# Nanobody mutations against a Bacteroidota ATPase

The target is an ATPase from Bacteroidota, possibly just one domain: MKNIKSIATALLMFAGITASYAASKTETIKVSGNCSNCEKTIEKAAKGAGADKAKWDEDTKVLTVTYDDQKTSNDAIQKKVAASGYDTEKYVGDEKAYNALHSCCQYDNKKKAK

The starting nanobody is: QVQLQESGGGLVQAGGSLRLSCAASRSLDFFAAMNWYRQPPGMQRELVATIFSDGDTNYADSVKGRFTISRDRARNTVYLQMNSLKPEDTGVYYCNAIGRGAKSPSEAQYWGQGTQVTVSS

Backbone model:
């Protein structure tokens, strides 16, 4: 057990050292939004979290991202998008950021007092 | 119900070119993105290129300037033009498609069977 774990750990460390852009992924995330202004903000937030490319589809509400899993993660991307005011699959959008969005982006009346 | 079929692999000398094709059994409009992956001998599968539904593309750094992903929407086909091939480009190349509206990667991803590309020095 210890020797097997040590060998496996050493191999993982060497694999990690040799890790390259081969760890890139393309994934989808559901993200609320209404309009093309939402698209710009959502995609910018995803890229700000480290995604290489981000495409949000206004019709399907799906954000498609390409990212390097050594650089960022699905979870980190969702958190950053939520911090910009948009609900994601796992995180509720930050209310201050949401209230500062363009009016067409304010899709949830429960969050908006007015 | 989605089938992806790759073709165009083979043996080529270093510096040569190949074009891979991936024919989909459904309209490309059903996908958010289509990808080419490769698996070099004894290594993990790696993303090579992506084409998004709007036609934008992304490439791994190791292939930028040499490979071009493209599509023919009328034929439901995605291509990978591979120029200036190197021995390190050797591997099994897989077509992959990501469905629109997918909630998990495993449920919404479709894979081809792979095509071998071998680049000799």
């Amino acid at each position: 057990m210890k020797n097997i774990k040590s060998i496996a750990t050493a191999l993982l460390m060497f694999a990690g050292i040799t890790a390259s852009y081969a760890a890139s992924k393309t994934e989808t995330i559901k993200v609320s939004g209404n309009c093309s202004n939402c698209e710009k903000t959502i995609e910018k937030a995803a890229k700000g979290a480290g995604a290489d490319k981000a495409k949000w589809d206004e019709d399907t509400k799906v954000l498609t991202v390409t990212y390097d899993d050594q650089k960022t993660s699905n979870d980190a991307i969702q958190k950053k998008v939520a911090a910009s005011g948009y609900d994601t699959e796992k995180y509720v959008g930050d209310e201050k950021a949401y209230n500062a969005l363009h009016s067409c982006c304010q899709y949830d009346n429960k969050k908006k007092a007015k | 119900q989605v089938q992806l079929q790759e073709s165009g692999g083979g043996l080529v000398q270093a510096g040569g070119s190949l074009r891979l094709s991936c024919a989909a059994s459904r309209s490309l409009d059903f996908f958010a993105a289509m990808n080419w992956y490769r698996q070099p001998p004894g290594m993990q599968r790696e993303l090579v290129a992506t084409i998004f539904s709007d036609g934008d593309t992304n490439y791994a750094d190791s292939v930028k300037g040499r490979f071009t992903i493209s599509r023919d929407r009328a034929r439901n086909t995605v291509y990978l033009q591979m120029n200036s091939l190197k021995p390190e480009d050797t591997g099994v190349y897989y077509c992959n498609a990501i469905g629109r509206g997918a909630k998990s990667p495993s449920e919404a991803q479709y894979w081809g069977q792979g095509t071998q590309v071998t680049v000799s020095s």

Both chains are numbered sequentially, without antibody-specific numbering. Every structure and binding effect here comes from computation, not experiment.

The site is a patch of target strands. The nanobody's CDR2 loop meets target Lys53 and Lys55 through Phe52, Asp54, Asp56, Thr57 and Asn58. Binder Asn35 in CDR1 and Ile98 in CDR3 contact target Thr26, while framework Leu47 rests on target Ser24 and Lys25.

Each mutant is built on and compared with the reference, the best design so far. Mutations always refer to the nanobody.

## CDR3 and its surroundings

The first mutant combines I98L and G101Y in CDR3. Ile98 packs against target Thr26, and Gly101 only grazes target Val62. Computed binding goes up sharply, and this becomes the reference. Leu98 spans target Thr26, Glu27 and Thr28, while Tyr101 rests on target Thr60. The pose shifts, bringing binder Thr50 against target Thr26 and breaking the hydrogen bonds from binder Asn35 to Thr26 and from the binder's Thr57 backbone to target Lys53. Broader packing probably outweighs those losses, though neither mutation can be credited alone.

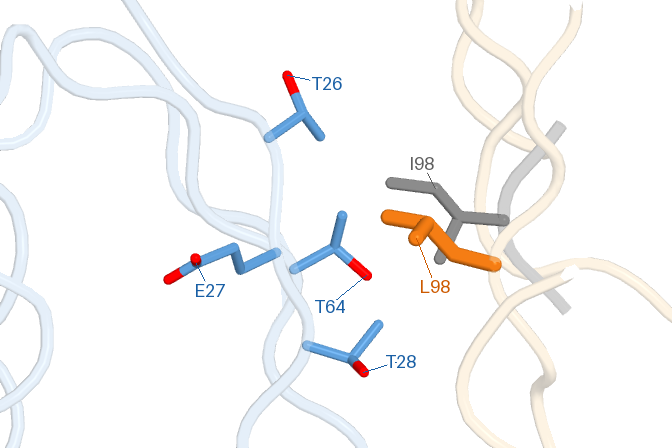
I98L beside target Thr26, Glu27 and Thr28, with the old side chain gray, the new one orange and the target blue. The close-ups each come from a single predicted structure, whose polar contacts are dashed; the description keeps to bonds found in a majority of the models.

D56S, L98R and G99A come next. Asp56 forms salt bridges with target Lys53 and Lys55, Leu98 covers target Thr26 to Thr28, and Gly99 brushes Thr28. Computed binding goes down steeply. The model cannot place this mutant reliably, so there are no new contacts to read. Removing an acid and adding a base may be costly near the target's lysines.

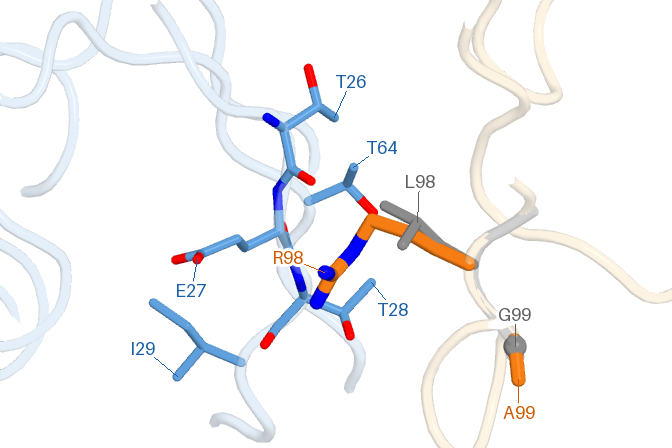
L98R and G99A on the reference pose, near target Thr26 to Ile29.

Another mutant pairs A32E in CDR1 with R100G and Y101F. Ala32 lightly touches target Thr28, Val62 and Thr64. Arg100 forms a salt bridge with target Asp57 and, like Tyr101, packs against target Thr60. The result is a large drop in computed binding, with no dependable pose. Glutamate may be hard to bury at 32, and glycine gives up side-chain packing at 100.

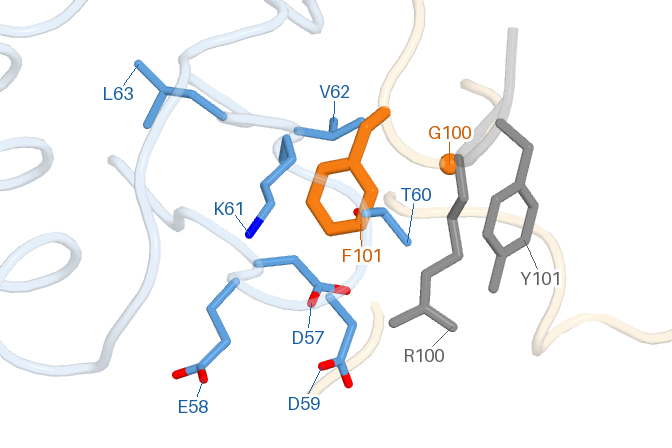
Y101F and R100G on the reference pose, near target Asp57, Thr60 and Val62.

## CDR2, CDR1 and the strand face

F52Y and N58S alter CDR2, where Phe52 lies against target Lys53, Lys55 and Thr64, and Asn58 against Lys53. Computed binding goes far down, and the pose is uncertain. The added hydroxyl may lack room or a partner, while serine may fall short of Lys53.

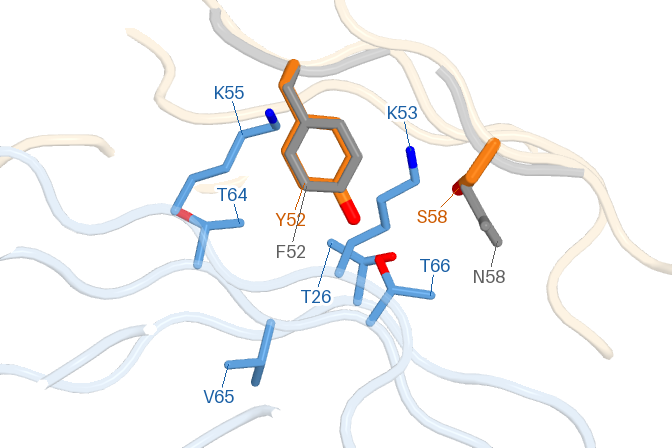
F52Y and N58S on the reference pose, with target Lys53, Lys55 and Thr64.

In CDR1, A33Y and N35L replace residues that skim target Thr26, with Ala33 also near target Thr64. Computed binding falls heavily, leaving no trustworthy pose. Light contact need not mean spare room, and a tyrosine may crowd the strands.

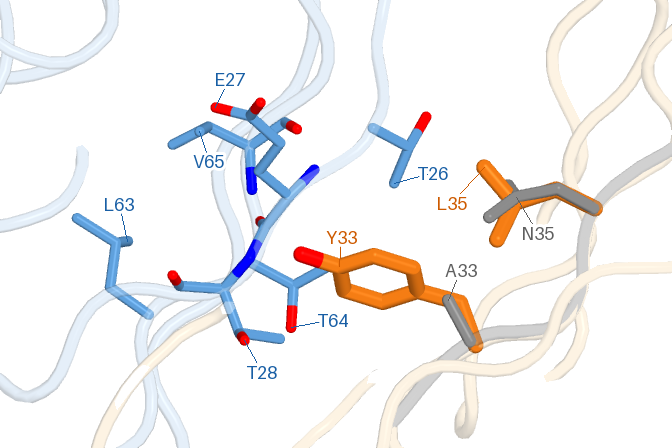
A33Y and N35L on the reference pose, facing target Thr26 and Thr64.

T50L comes with Y101S. Binder Thr50 both packs against and hydrogen-bonds to target Thr26, while Tyr101 leans on target Thr60. Down goes computed binding, by a wide margin and without a settled pose. Leucine's side chain cannot hydrogen-bond and serine offers little packing surface, so either could be responsible.

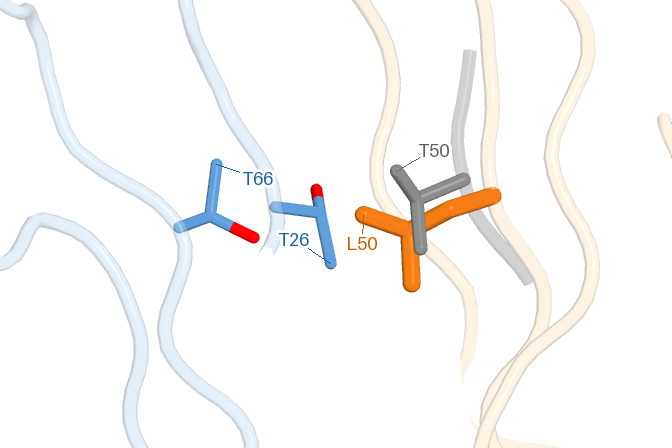
T50L beside target Thr26 and Thr66.

T50S and F52Y make small changes to the CDR2 residues touching target Thr26 and target Lys53, Lys55 and Thr64, respectively. Computed binding goes down sharply, and placement is unreliable. Serine keeps the hydroxyl but loses a methyl group that may help packing. Tyr52, shared with an earlier losing mutant, is also suspect.

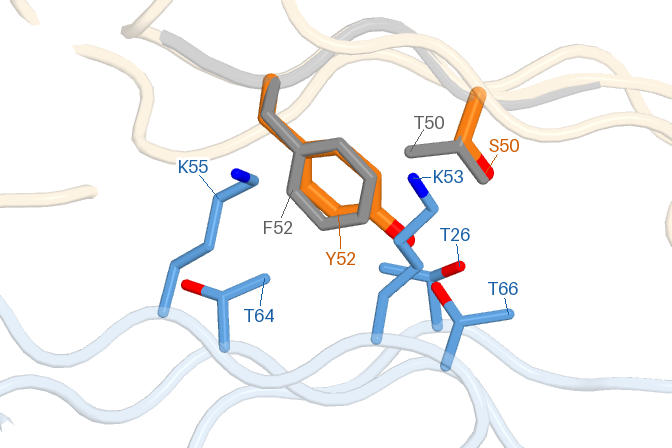
F52Y and T50S on the reference pose, with target Thr26, Lys53 and Lys55.

N35Q, D56W and L98Y enlarge a residue in each loop. Asn35 grazes target Thr26, Asp56 pairs with the target lysines, and Leu98 lies along target Thr26 to Thr28. The loss in computed binding is large, and no clear pose emerges. Extra bulk and the missing negative charge are both plausible causes.

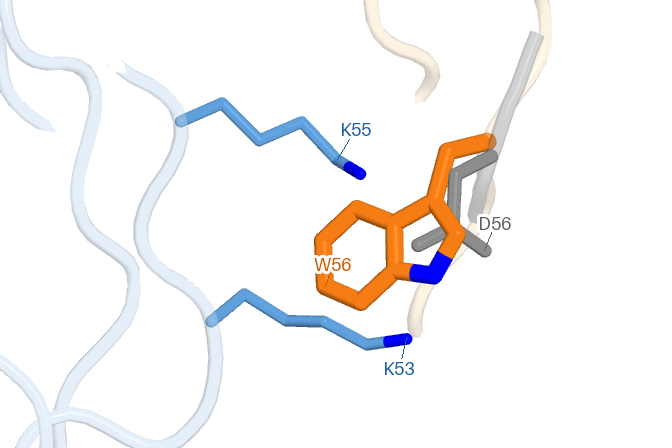
D56W on the reference pose, beside target Lys53 and Lys55.

N35F, T50H and F52D change both neighbors of target Thr26 in CDR1 and CDR2, plus the ring against target Lys53, Lys55 and Thr64. Computed binding goes a long way down, with the pose unresolved. An acid might suit lysines, but it cannot match a ring's packing along their carbon chains. The new rings may also crowd Thr26.

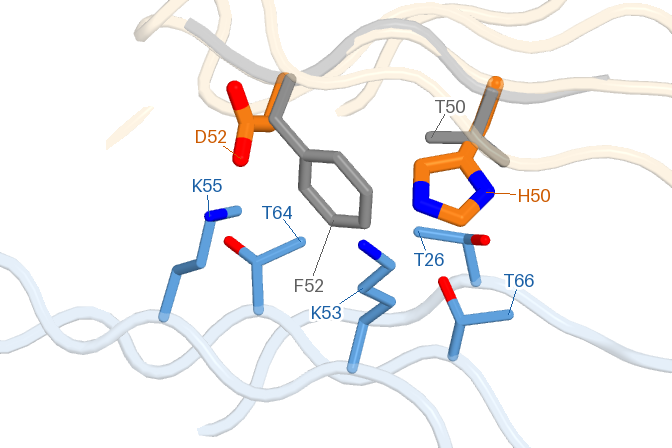
F52D and T50H on the reference pose, with target Thr26, Lys53 and Lys55.

D54S, D56A and L98V replace the acids paired with target Lys55 (and, for Asp56, Lys53) and shorten the residue over target Thr26 to Thr28. Computed binding drops steeply, and the model finds no convincing pose. Losing the salt bridges is a likely cause, although valine's shorter reach may contribute.

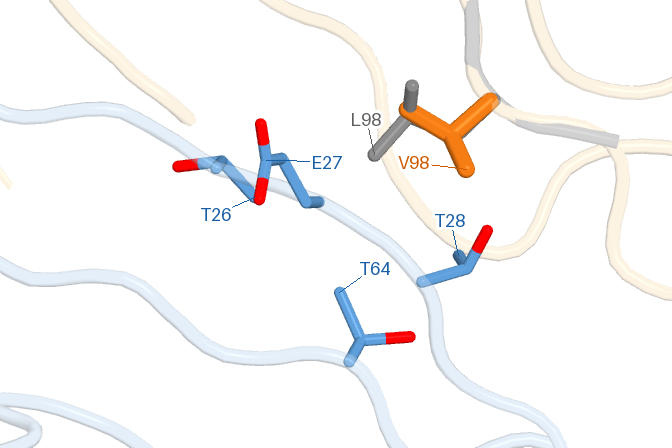
L98V on the reference pose, over target Thr26, Glu27 and Thr28.

## Across the loops, around target Thr60 and Lys30

A32M, F52Y and R100L are tried together. Ala32 skims target Thr28, Val62 and Thr64, Phe52 meets the lysines and Thr64, and Arg100 contacts target Asp57 and Thr60. Computed binding goes down greatly, with no reliable pose. Methionine may crowd the strands, and Tyr52 again appears in a loss, though never on its own.

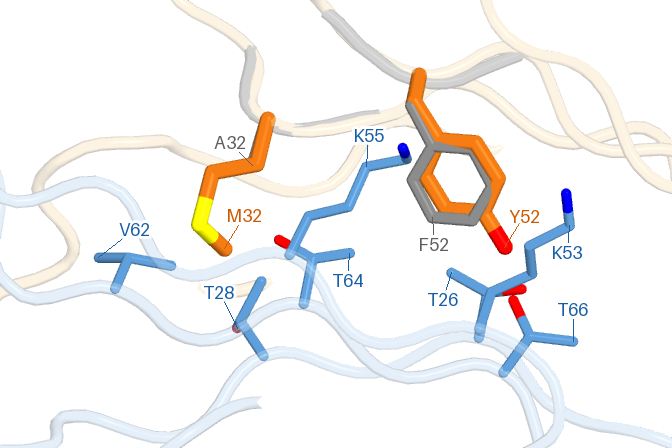
F52Y and A32M on the reference pose, near target Thr28, Lys55 and Thr64.

T50L, R100Q and Y101R replace the hydrogen-bond partner of target Thr26 and both residues on target Thr60, including the partner of target Asp57. A large fall in computed binding follows, and the pose is doubtful. Leucine again removes the hydroxyl at 50, and a flexible arginine may be a poor substitute for the ring at 101.

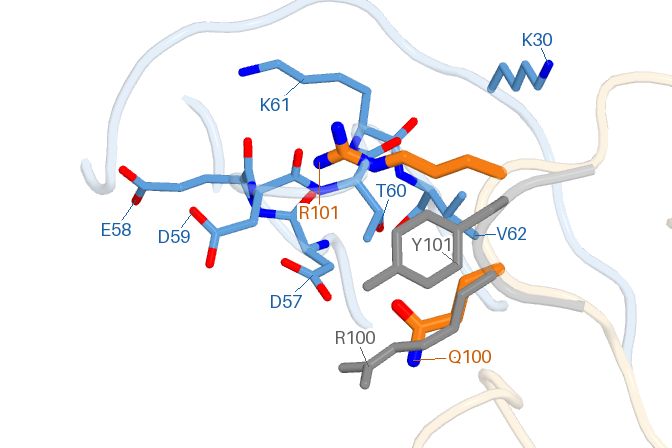
R100Q and Y101R on the reference pose, near target Asp57 and Thr60.

F52T joins A102S and K103L. Phe52 packs against the target lysines and Thr64, Ala102 hydrogen-bonds through its backbone to target Lys30, and Lys103 brushes Lys30. Computed binding goes down markedly, without a credible pose. Serine could keep a backbone bond, so the lost ring at 52 seems a likelier cause.

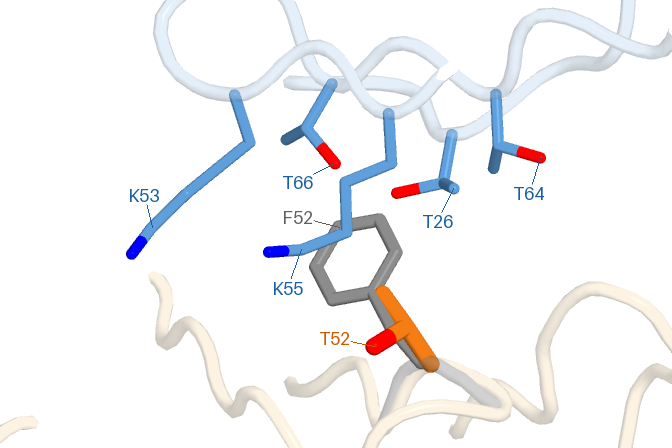
F52T on the reference pose, with target Lys53, Lys55 and Thr64.

N35D, T50N and A102S are polar substitutions at Asn35 and Thr50, both beside target Thr26, and at Ala102, whose backbone meets target Lys30. Computed binding ends up far lower, with placement unclear. The contacts do not single out a cause, though burying a charge at 35 could be costly.

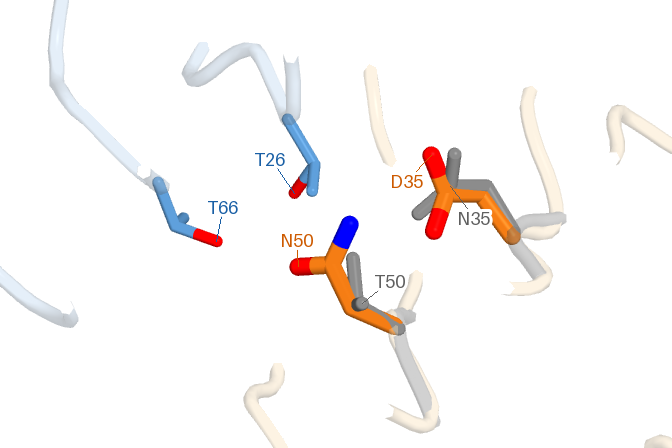
T50N and N35D on the reference pose, near target Thr26 and Thr66.

G99L, R100K and A102Y all lie in CDR3. Gly99 grazes target Thr28, Arg100 contacts target Asp57 and Thr60, and Ala102 makes its backbone bond to target Lys30. Computed binding goes up clearly, making this the reference. Tyr102 keeps that bond, packs against Thr28 and Lys30, and hydrogen-bonds to Thr28 and target Glu89. Leu99 still only brushes Thr28, and Lys100 stays on Thr60 without the Asp57 salt bridge. The new contacts suggest that tyrosine drives the gain, but it is not tested alone.

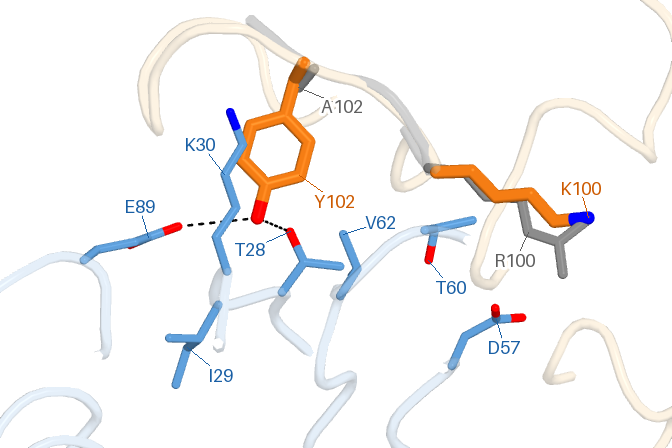
A102Y and R100K with target Thr28, Lys30, Thr60 and Glu89.

D54Y, D56W and Y102K replace the acids facing target Lys53 and Lys55 and the ring contacting target Thr28, Lys30 and Glu89. Computed binding goes down steeply, and no firm pose remains. Aromatics cannot form the salt bridges, and Lys102 may be repelled by target Lys30.

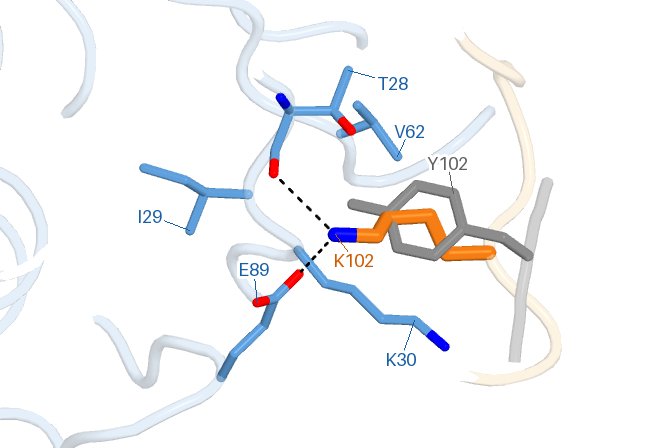
Y102K near target Thr28, Lys30 and Glu89.

D56S and Y102H change one partner of the target lysines and the same ring over target Thr28, Lys30 and Glu89. The fall in computed binding is large, and the pose is again uncertain. Histidine may be too short to reach Glu89, but the lost charge at 56 could equally explain it.

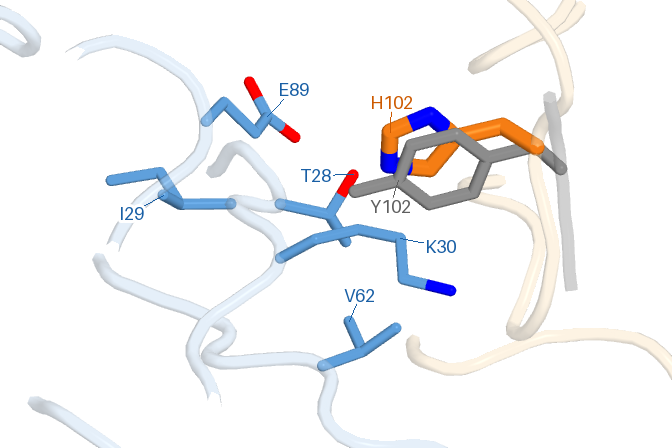
Y102H near target Thr28, Lys30 and Glu89.

## What the target favors

The best design carries I98L, G99L, R100K, G101Y and A102Y: QVQLQESGGGLVQAGGSLRLSCAASRSLDFFAAMNWYRQPPGMQRELVATIFSDGDTNYADSVKGRFTISRDRARNTVYLQMNSLKPEDTGVYYCNALLKYYKSPSEAQYWGQGTQVTVSS

Its interface is confidently modelled, and its computed binding is far above that of the start.

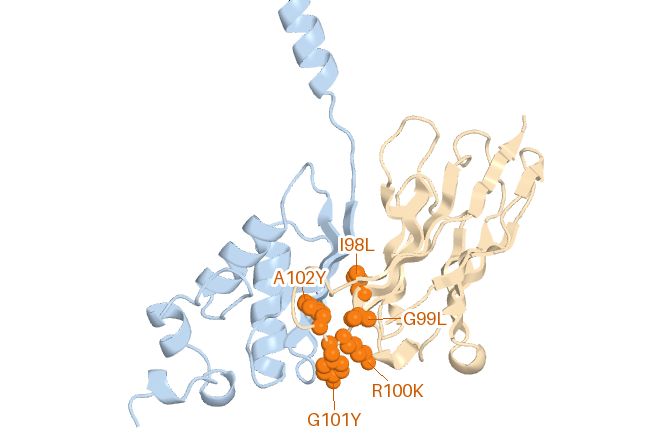
The final complex, with the target pale blue, the nanobody pale orange and changed side chains as orange spheres.

The predictions favor a CDR3 that packs broadly: leucine at 98 along target Thr26 to Thr28, a long side chain at 100 and tyrosine at 101 against target Thr60, and tyrosine at 102 reaching target Thr28, Lys30 and Glu89. The backbone at 102 and 103 hydrogen-bonds to Lys30. The salt bridge to target Asp57 appears dispensable.

In CDR2, they favor keeping acids at 54 and 56 for the target lysines, phenylalanine at 52 against those lysines and Thr64, asparagine at 58 on Lys53, and threonine at 50 for target Thr26. The framework also contributes: Tyr37 hydrogen-bonds to the backbone of target Thr26, Met43 rests on target Tyr21, and Leu47 on target Ser24 and Lys25.

They disfavor neutralizing the CDR2 acids, replacing Phe52 or Thr50, and adding bulk or charge at 32, 33 or 35. Since every mutant combines several mutations, these preferences are inferred from combinations rather than established position by position.